A surface made largely of small hydrocarbon side chains and exposed backbone poses a problem for recognition: a partner has to fit its shallow contours while paying to strip water from the polar groups among them. The site considered here, on an IS110 family transposase from Hyphomicrobiales, was of this kind, comprising parts of two helices, the loops after them and a short strand. The binder was a 126-residue nanobody, numbered sequentially along its chain rather than by an antibody scheme. All structures and outcomes were computed from predicted interfaces, not measured.

Target sequence: MHQDTIGADISKDHIDLHRLPGGERLRIPNDRKGFVAILKWIGGLPIDRIVYEPTGAYHKAFERFMIAQGLPVGVTPPSTDA

Starting nanobody: QVQLVESGGGLVQAGGSLRLSCAVSGRTSNIPTMGWFRQAPGKEREFVATIYVGIGLALYADSVKGRFTISRDTAKNMVFLQMNSLKIEDTALYYCAVRELRIISGSGGYEAIKYWGQGTQVTVSS

Computed backbone of the complex, before any changes:
Amino acid sequence: MHQDTIGADISKDHIDLHRLPGGERLRIPNDRKGFVAILKWIGGLPIDRIVYEPTGAYHKAFERFMIAQGLPVGVTPPSTDA
Amino acid sequence: QVQLVESGGGLVQAGGSLRLSCAVSGRTSNIPTMGWFRQAPGKEREFVATIYVGIGLALYADSVKGRFTISRDTAKNMVFLQMNSLKIEDTALYYCAVRELRIISGSGGYEAIKYWGQGTQVTVSS
């Protein structure tokens, strides 16, 4: 509750989000309507990070949108363990 | 550099209203996010309201929804917090905050730099 991190799994047509520590999940389209829905889903609380794995080119629009809003996006290394 | 100066705080009776102002000066060309936070004695600083200026989206903490409104005057580089139906629990030091997006030359990278004002005190009495 005190510190929120948003994880994003970005694909061609969708983005799957999960919030830590609360565990809430959301699937949105990978387009501007979806990006606005992320801002509303965050609920206005200041977040510490939005993180995603660098896969393909499908993250470019998402990244540009979030940066334009001044949000702290970052890249995590691909997971090698489970 | 970005400088923030809050004003409009004071003593007000419960049920009353106040309007806080934040004057934003210095390097103001790229300030995509502006907001208000507060800190009551003995508590951590908490989120009150944020506006995403490029898309005009305003968001609020649940404790203030329906009572507080964030707005801005683009021409004067000001952001406001209209506080209505004030409660004793709203007593706090209120901070203006912004994020500046600064593009790092030569690489296309960026920094999201957060700036805070000094705070303005709001005291709600019974």

Each variant carried one or more swaps in the nanobody and was compared with the baseline, the best design up to that point.

Tyr52→Arg replaced a CDR2 ring that lay against the target's Leu39 and Gln69. The prediction was that binding would be severely compromised. No reliable bound arrangement emerged, so new contacts could not be assigned, but putting a charge beside a leucine was plausibly costly.

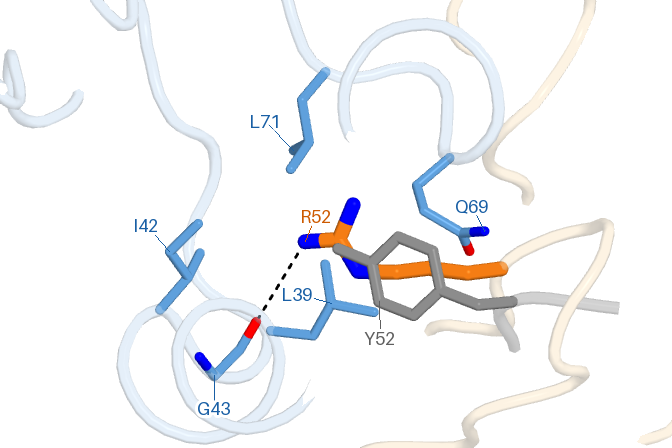
Tyr52→Arg near target Leu39, Ile42 and Gln69, with the old side chain gray, the new one orange and the target's residues blue. Only one of the repeated predictions is pictured each time, with dashes for its possible hydrogen bonds; the text counts only contacts that most of the models share.

Pro32→Lys changed a CDR1 residue resting on the target's Gln69 and Gly70. Placed in the baseline, it shifted predicted binding strongly for the better and was carried forward. Lysine kept both contacts. Elsewhere, the binder's Arg99 gained a hydrogen bond to the backbone of target Gly70 and its Leu101 reached target Pro72, although its Thr33 lost a hydrogen bond to the backbone of target Gln69. Releasing proline's constraint may have let the loops settle more favorably.

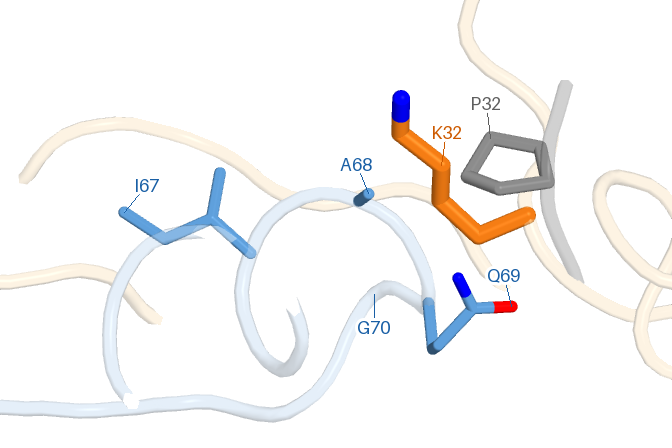
Pro32→Lys beside target Gln69 and Gly70.

Arg99→Gln altered the CDR3 residue that now hydrogen-bonded to the backbone of target Gly70. Computed affinity improved, and the variant became the baseline. Glutamine preserved the bond, while the nanobody's framework gained contacts: Phe37 with target Met1 and Pro46, and Phe47 with target Leu45. The binder's Lys32 left target Gln69. A shorter, neutral donor probably served the same backbone at a lower cost in desolvation.

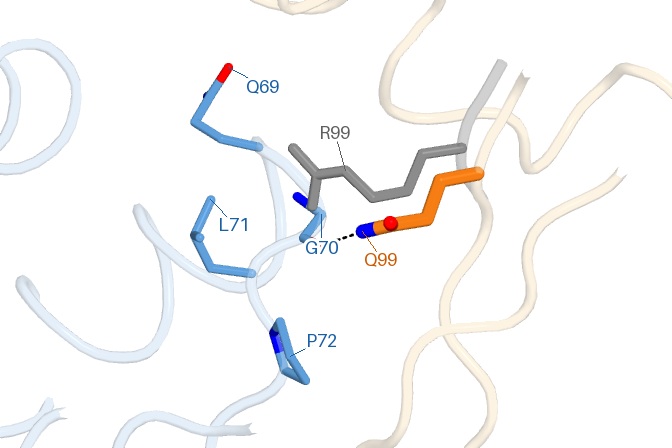
Arg99→Gln beside target Gly70, Leu71 and Pro72.

Glu111→Arg reversed a CDR3 charge that only grazed the target's Arg49 and Pro72. This variant was expected to lose affinity. Arginine brushed Pro72 alone, and the newly won framework contacts disappeared, though the binder's Lys32 returned to target Gln69. Repulsion from target Arg49 may have displaced the nanobody.

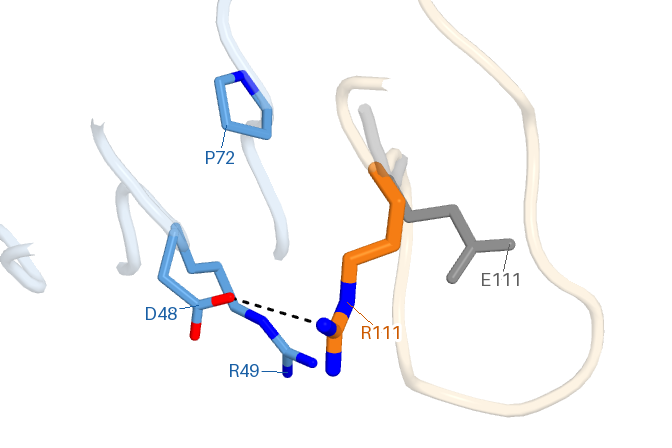
Glu111→Arg near target Asp48, Arg49 and Pro72.

Gly54→Ala added a methyl group in CDR2, where glycine had lightly touched target Gln69. Following the swap, modelled binding was reduced. Alanine skimmed target Ala68 and Gln69, and the binder's Lys32 regained the latter, but its Phe37, Phe47 and Thr50 lost contacts with the target's Gly44–Pro46 loop. A small gain on one side of the site seemed to cost more on the other.

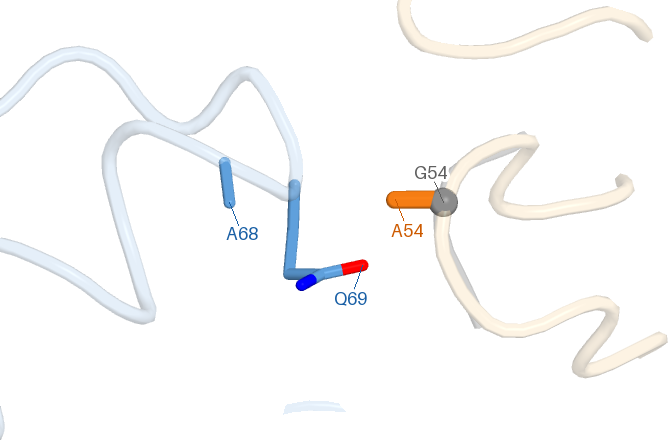
Gly54→Ala beside target Ala68 and Gln69.

Ser107→Thr concerned a CDR3 position with no persistent target contact. With this swap, predicted binding was essentially untouched, and the baseline stood. Threonine also stayed clear of the target, presumably leaving its extra methyl group nothing to recognize.

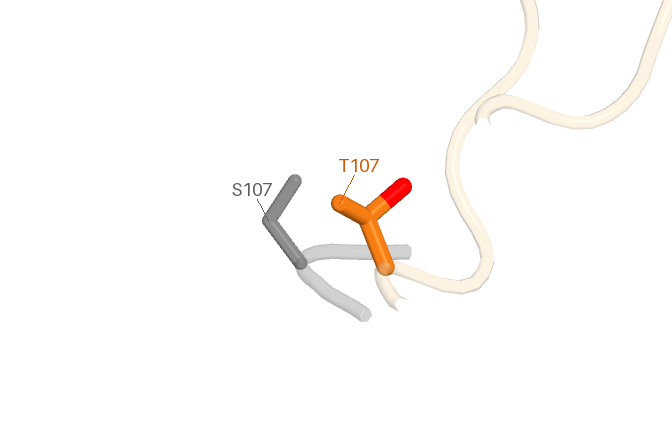
Ser107→Thr, with no target residue near enough to be drawn.

Gly54→Ala + Ser105→Pro + Lys114→Tyr combined the CDR2 methyl group, beside target Gln69, with two CDR3 swaps. Ser105 had made no lasting contact, and Lys114 had only brushed target Pro46. Together they shifted predicted binding favorably, and all three entered the baseline. Tyr114 settled against Pro46, Ala54 skimmed target Ala68 and Gln69, and Pro105 remained out of contact. The binder's Lys32 regained target Gln69 and its Tyr52 reached target Gly44, while its Leu101 left target Leu71. Aromatic rings pair well with proline, making Tyr114 an attractive explanation, particularly as Ala54 alone had been unfavorable. Loop stiffening by Pro105 or cooperation among the swaps could not be excluded.

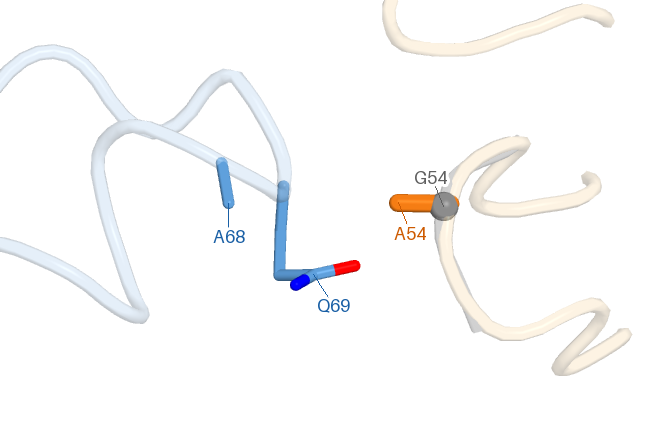
Gly54→Ala, one of the variant's three swaps, beside target Ala68 and Gln69.

Ala54→Trp + Ile55→Val + Leu101→Tyr reshaped two parts of the interface. In CDR2, Ala54 had skimmed target Ala68 and Gln69, and Ile55 had leaned on Gln69; in CDR3, Leu101 had nestled among target Ile67, Gly70 and Pro72. Computed affinity was greatly diminished, and the complex could not be modelled with confidence. Two new aromatic rings may have crowded the site, but no single swap could be blamed.

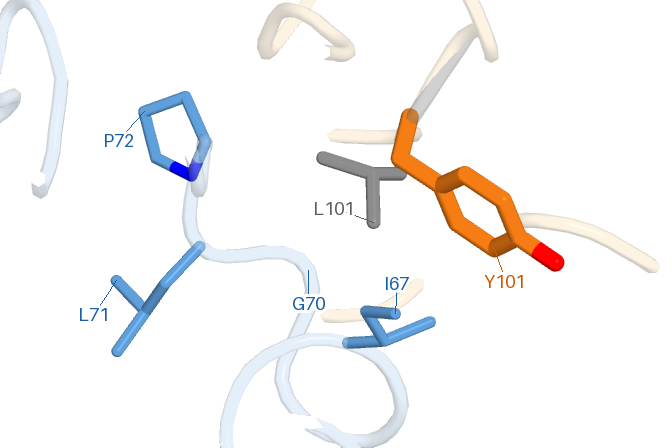
Leu101→Tyr, one of the variant's three swaps, near target Ile67, Gly70 and Pro72.

Leu101→Phe changed only the residue seated among target Ile67, Gly70 and Pro72. The variant was predicted to lose much of its affinity. Phenylalanine kept Ile67 and Gly70 but exchanged Pro72 for Leu71, and the binder's Tyr52 lost target Gly44. Since both side chains are hydrophobic, shape was the likely issue: a branched aliphatic group seemed to fit where a broad, flat ring did not, in keeping with the preceding variant.

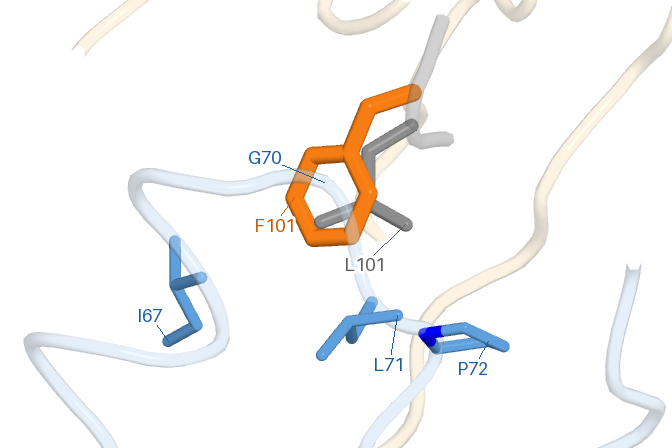
Leu101→Phe among target Ile67, Gly70, Leu71 and Pro72.

Thr33→Pro replaced a CDR1 residue that by now only grazed target Gln69. After the swap, modelled binding was sharply reduced. Proline made no steady contact. The binder's Tyr52 and Leu59 lost target Gly44, and its Tyr110 lost side-chain contact with target Val73, despite new interactions of its Ile55 with target Phe65 and its Tyr114 with the backbone of target Ile47. Proline restricts the main chain and removes an amide hydrogen, which may have distorted the binding surface.

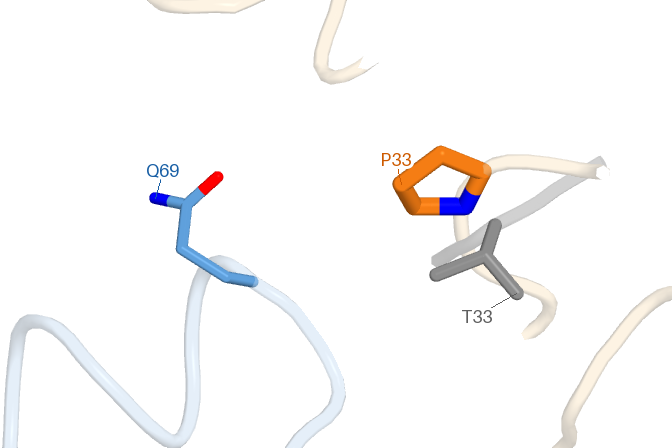
Thr33→Pro near target Gln69.

Thr50→Lys + Leu59→Ala + Tyr110→Arg involved three contact residues. In CDR2, Thr50 had met target Gly44, and Leu59 had covered target Lys40, Gly43 and Gly44. In CDR3, Tyr110 had lain against target Ile67 and Val73, with a backbone-to-backbone hydrogen bond to the latter. The combination would probably compromise binding. Lys50 merely brushed Gly43, Ala59 held only Gly43, and Arg110 kept only Ile67. The binder's Leu101 gained target Leu71, but its framework lost target Met1, Leu45 and Pro46. Thinner nonpolar coverage was a plausible cause, though the swaps could not be separated here.

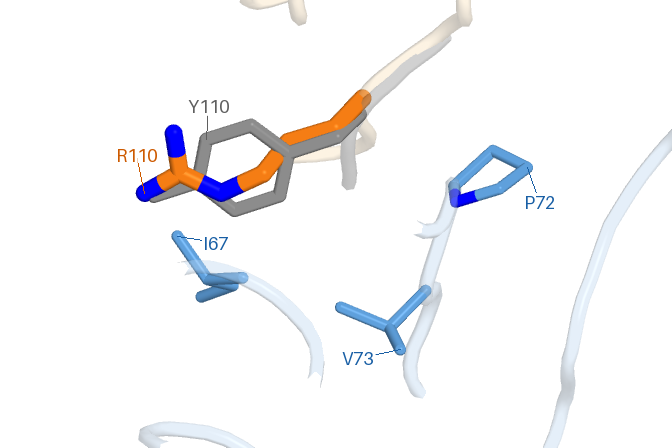
Tyr110→Arg, one of the variant's three swaps, near target Ile67, Pro72 and Val73.

Gly109→Asp put a carboxylate in CDR3, where glycine had skimmed target Val73 and Gly74. It left predicted binding about where it was and was not adopted. Aspartate lay against Gly74 and hydrogen-bonded to the backbone of target Val75, while the binder's Tyr110 added target Pro72. The cost of desolvating the charge may have cancelled these gains.

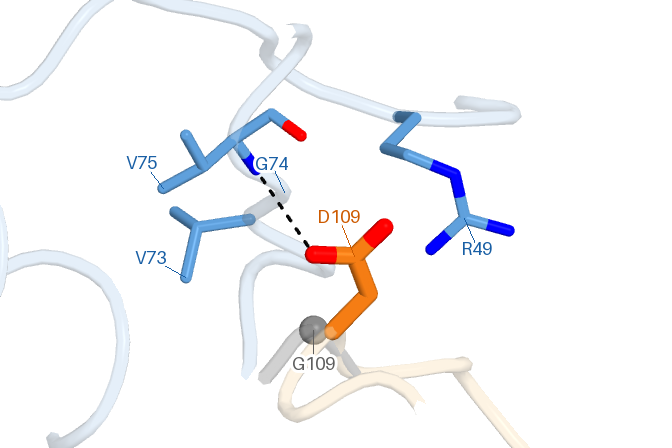
Gly109→Asp beside target Arg49, Val73, Gly74 and Val75.

Gly109→Ser placed a small neutral side chain at the same spot, by target Val73 and Gly74. Computed affinity was roughly retained, and glycine stayed. Serine made only glancing contacts with target Arg49 and Val73 through Val75, and the binder's Leu101 added target Leu71. The position appeared to tolerate small polar groups without rewarding them.

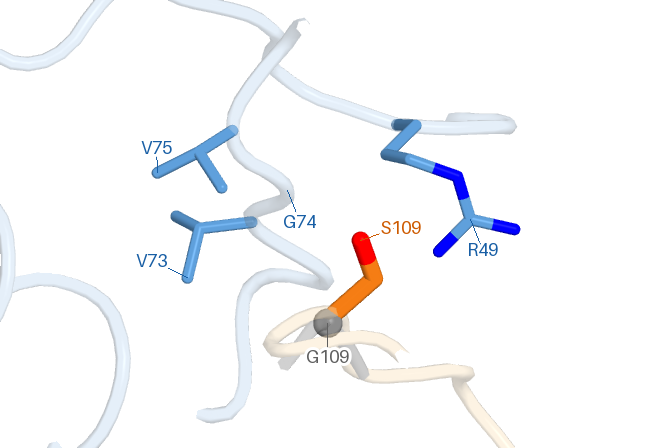
Gly109→Ser beside target Arg49, Val73, Gly74 and Val75.

Ile55→Ser shortened the CDR2 side chain that leaned on target Gln69. This variant was expected to bind more weakly. Serine formed a hydrogen bond to Gln69, but the binder's Thr50 and Tyr52 lost target Gly44, and its Leu57 lost target Lys40. A bond that competed with water was probably poor compensation for the isoleucine's bulk and its support of neighboring contacts.

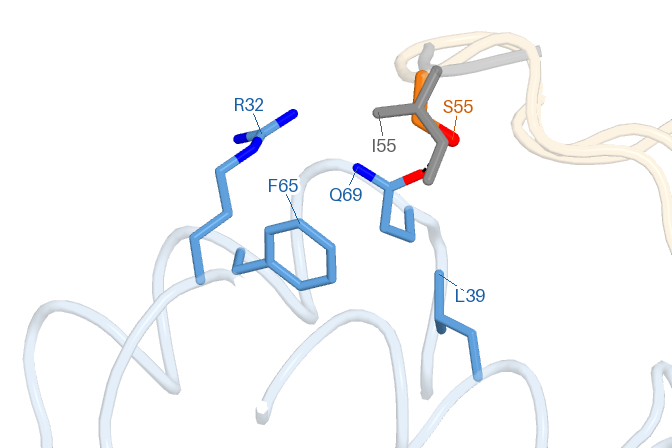
Ile55→Ser near target Leu39, Phe65 and Gln69.

Tyr52→Arg was revisited in the current baseline, where the ring touched target Leu39, Gly44 and Gln69. Following the swap, predicted binding was reduced, though less drastically than before. Arginine hydrogen-bonded to the backbone of Gln69 but gave up the ring's packing. The binder's Lys32 also lost target Gln69, and its Thr50 and Leu59 lost target Gly44. Again, a charged group seemed a poor partner for Leu39.

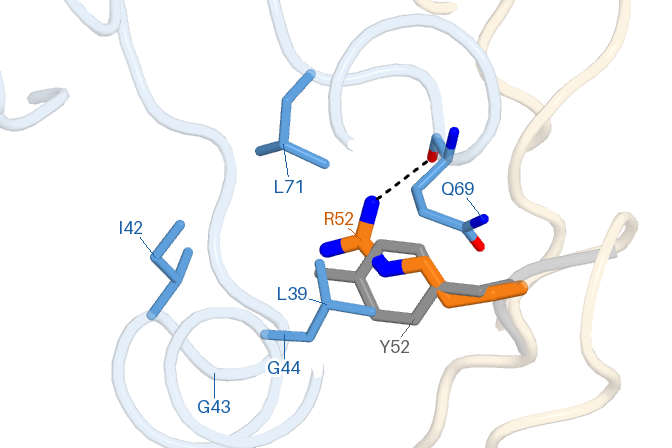
Tyr52→Arg near target Leu39, Gly44 and Gln69.

Tyr52→Ile exchanged that same ring, with its contacts to target Leu39, Gly44 and Gln69, for a branched hydrocarbon. Binding would probably be little affected, and tyrosine remained in the baseline. Isoleucine held Leu39 and Gln69 but not Gly44; the binder's Leu101 gained target Leu71 and its Lys32 left target Gln69. Set beside both arginine variants, this suggested that position 52 needed nonpolar bulk more than aromaticity.

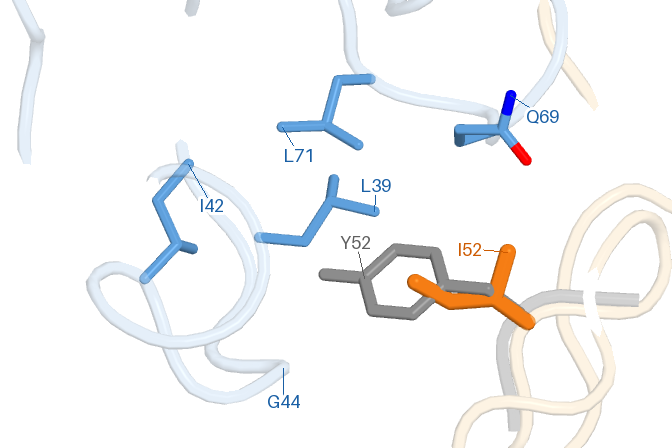
Tyr52→Ile near target Leu39, Gly44 and Gln69.

Thr50→Gly + Leu57→Ile + Gly109→Ser altered residues that had, respectively, met target Gly44, covered target Leu39 and Lys40, and skimmed target Val73 and Gly74. The set shifted modelled binding unfavorably. Gly50 only brushed target Leu45, Ile57 only brushed target Val36, and Ser109 stayed in light contact with the strand. The binder's Tyr52 lost target Gly44, although its Phe37 and Leu101 gained target Leu45 and Leu71, respectively. Because Ser109 alone had been neutral, the loss probably arose from one or both CDR2 swaps.

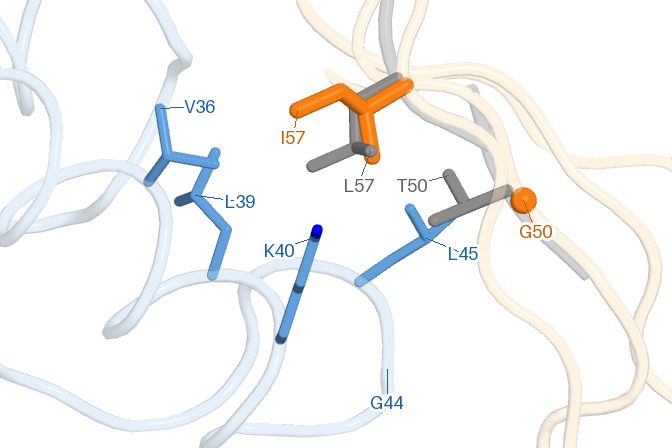
Leu57→Ile + Thr50→Gly, two of the variant's three swaps, near target Val36, Leu39, Lys40, Gly44 and Leu45.

Tyr110→Arg, now on its own, replaced the residue that lay against target Ile67 and Val73 and paired with the Val73 backbone. Computed affinity was approximately retained, and the baseline stood. Arginine kept Ile67, perhaps through its aliphatic stem, but lost both interactions with Val73. The binder's Ala112 left target Pro72, while its Leu101 gained target Leu71. The contacts did not explain why so little changed. The result did, however, point to Thr50→Lys and Leu59→Ala, singly or together, as the likelier liability in the earlier combination.

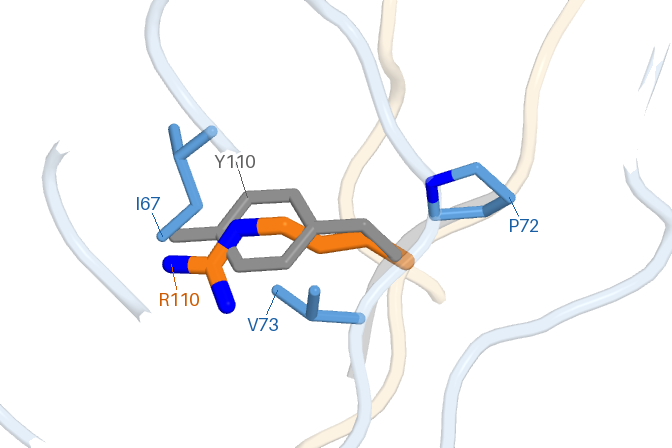
Tyr110→Arg near target Ile67, Pro72 and Val73.

The best design overall therefore carried Pro32→Lys + Gly54→Ala + Arg99→Gln + Ser105→Pro + Lys114→Tyr. It was predicted to bind far better than the starting nanobody, through a confidently modelled interface.

Final nanobody: QVQLVESGGGLVQAGGSLRLSCAVSGRTSNIKTMGWFRQAPGKEREFVATIYVAIGLALYADSVKGRFTISRDTAKNMVFLQMNSLKIEDTALYYCAVQELRIIPGSGGYEAIYYWGQGTQVTVSS

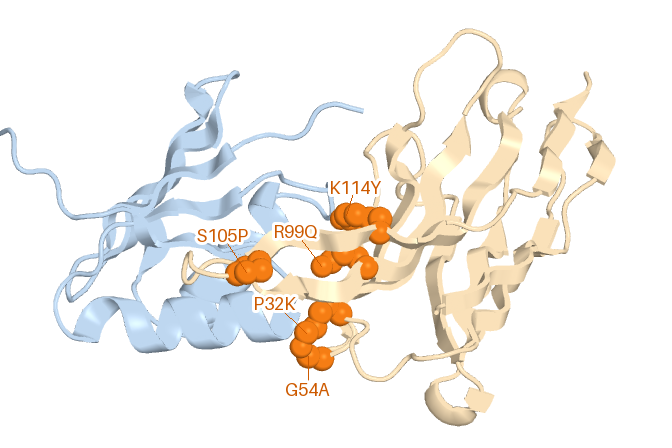
The final complex, with the target pale blue, the binder pale orange and the side chains that differ from the start shown as orange spheres.

For this target, the predictions favored a closely fitted, mostly nonpolar surface spanning two patches. At the target's Ile67–Pro72 segment, they preferred leucine at binder position 101, the neutral donor glutamine at 99 for the Gly70 backbone, lysine over proline at 32, and isoleucine over serine at 55. At the target's Leu39–Pro46 segment, they preferred tyrosine or isoleucine at binder position 52, with Thr50, Leu57 and Leu59 left intact, although those three were changed only in combinations. The binder's framework Phe37 and Phe47 extended this patch, as did its Tyr114, whose benefit was never isolated.

Binder positions 107, 109 and 110 tolerated the swaps examined. The predictions disfavored an aromatic ring at 101, proline at 33, and arginine at 52 or 111. They also discouraged trading packing for a hydrogen bond, as at 52 and 55, and many of the less favorable variants had loosened their hold on the target's Gly44–Pro46 loop.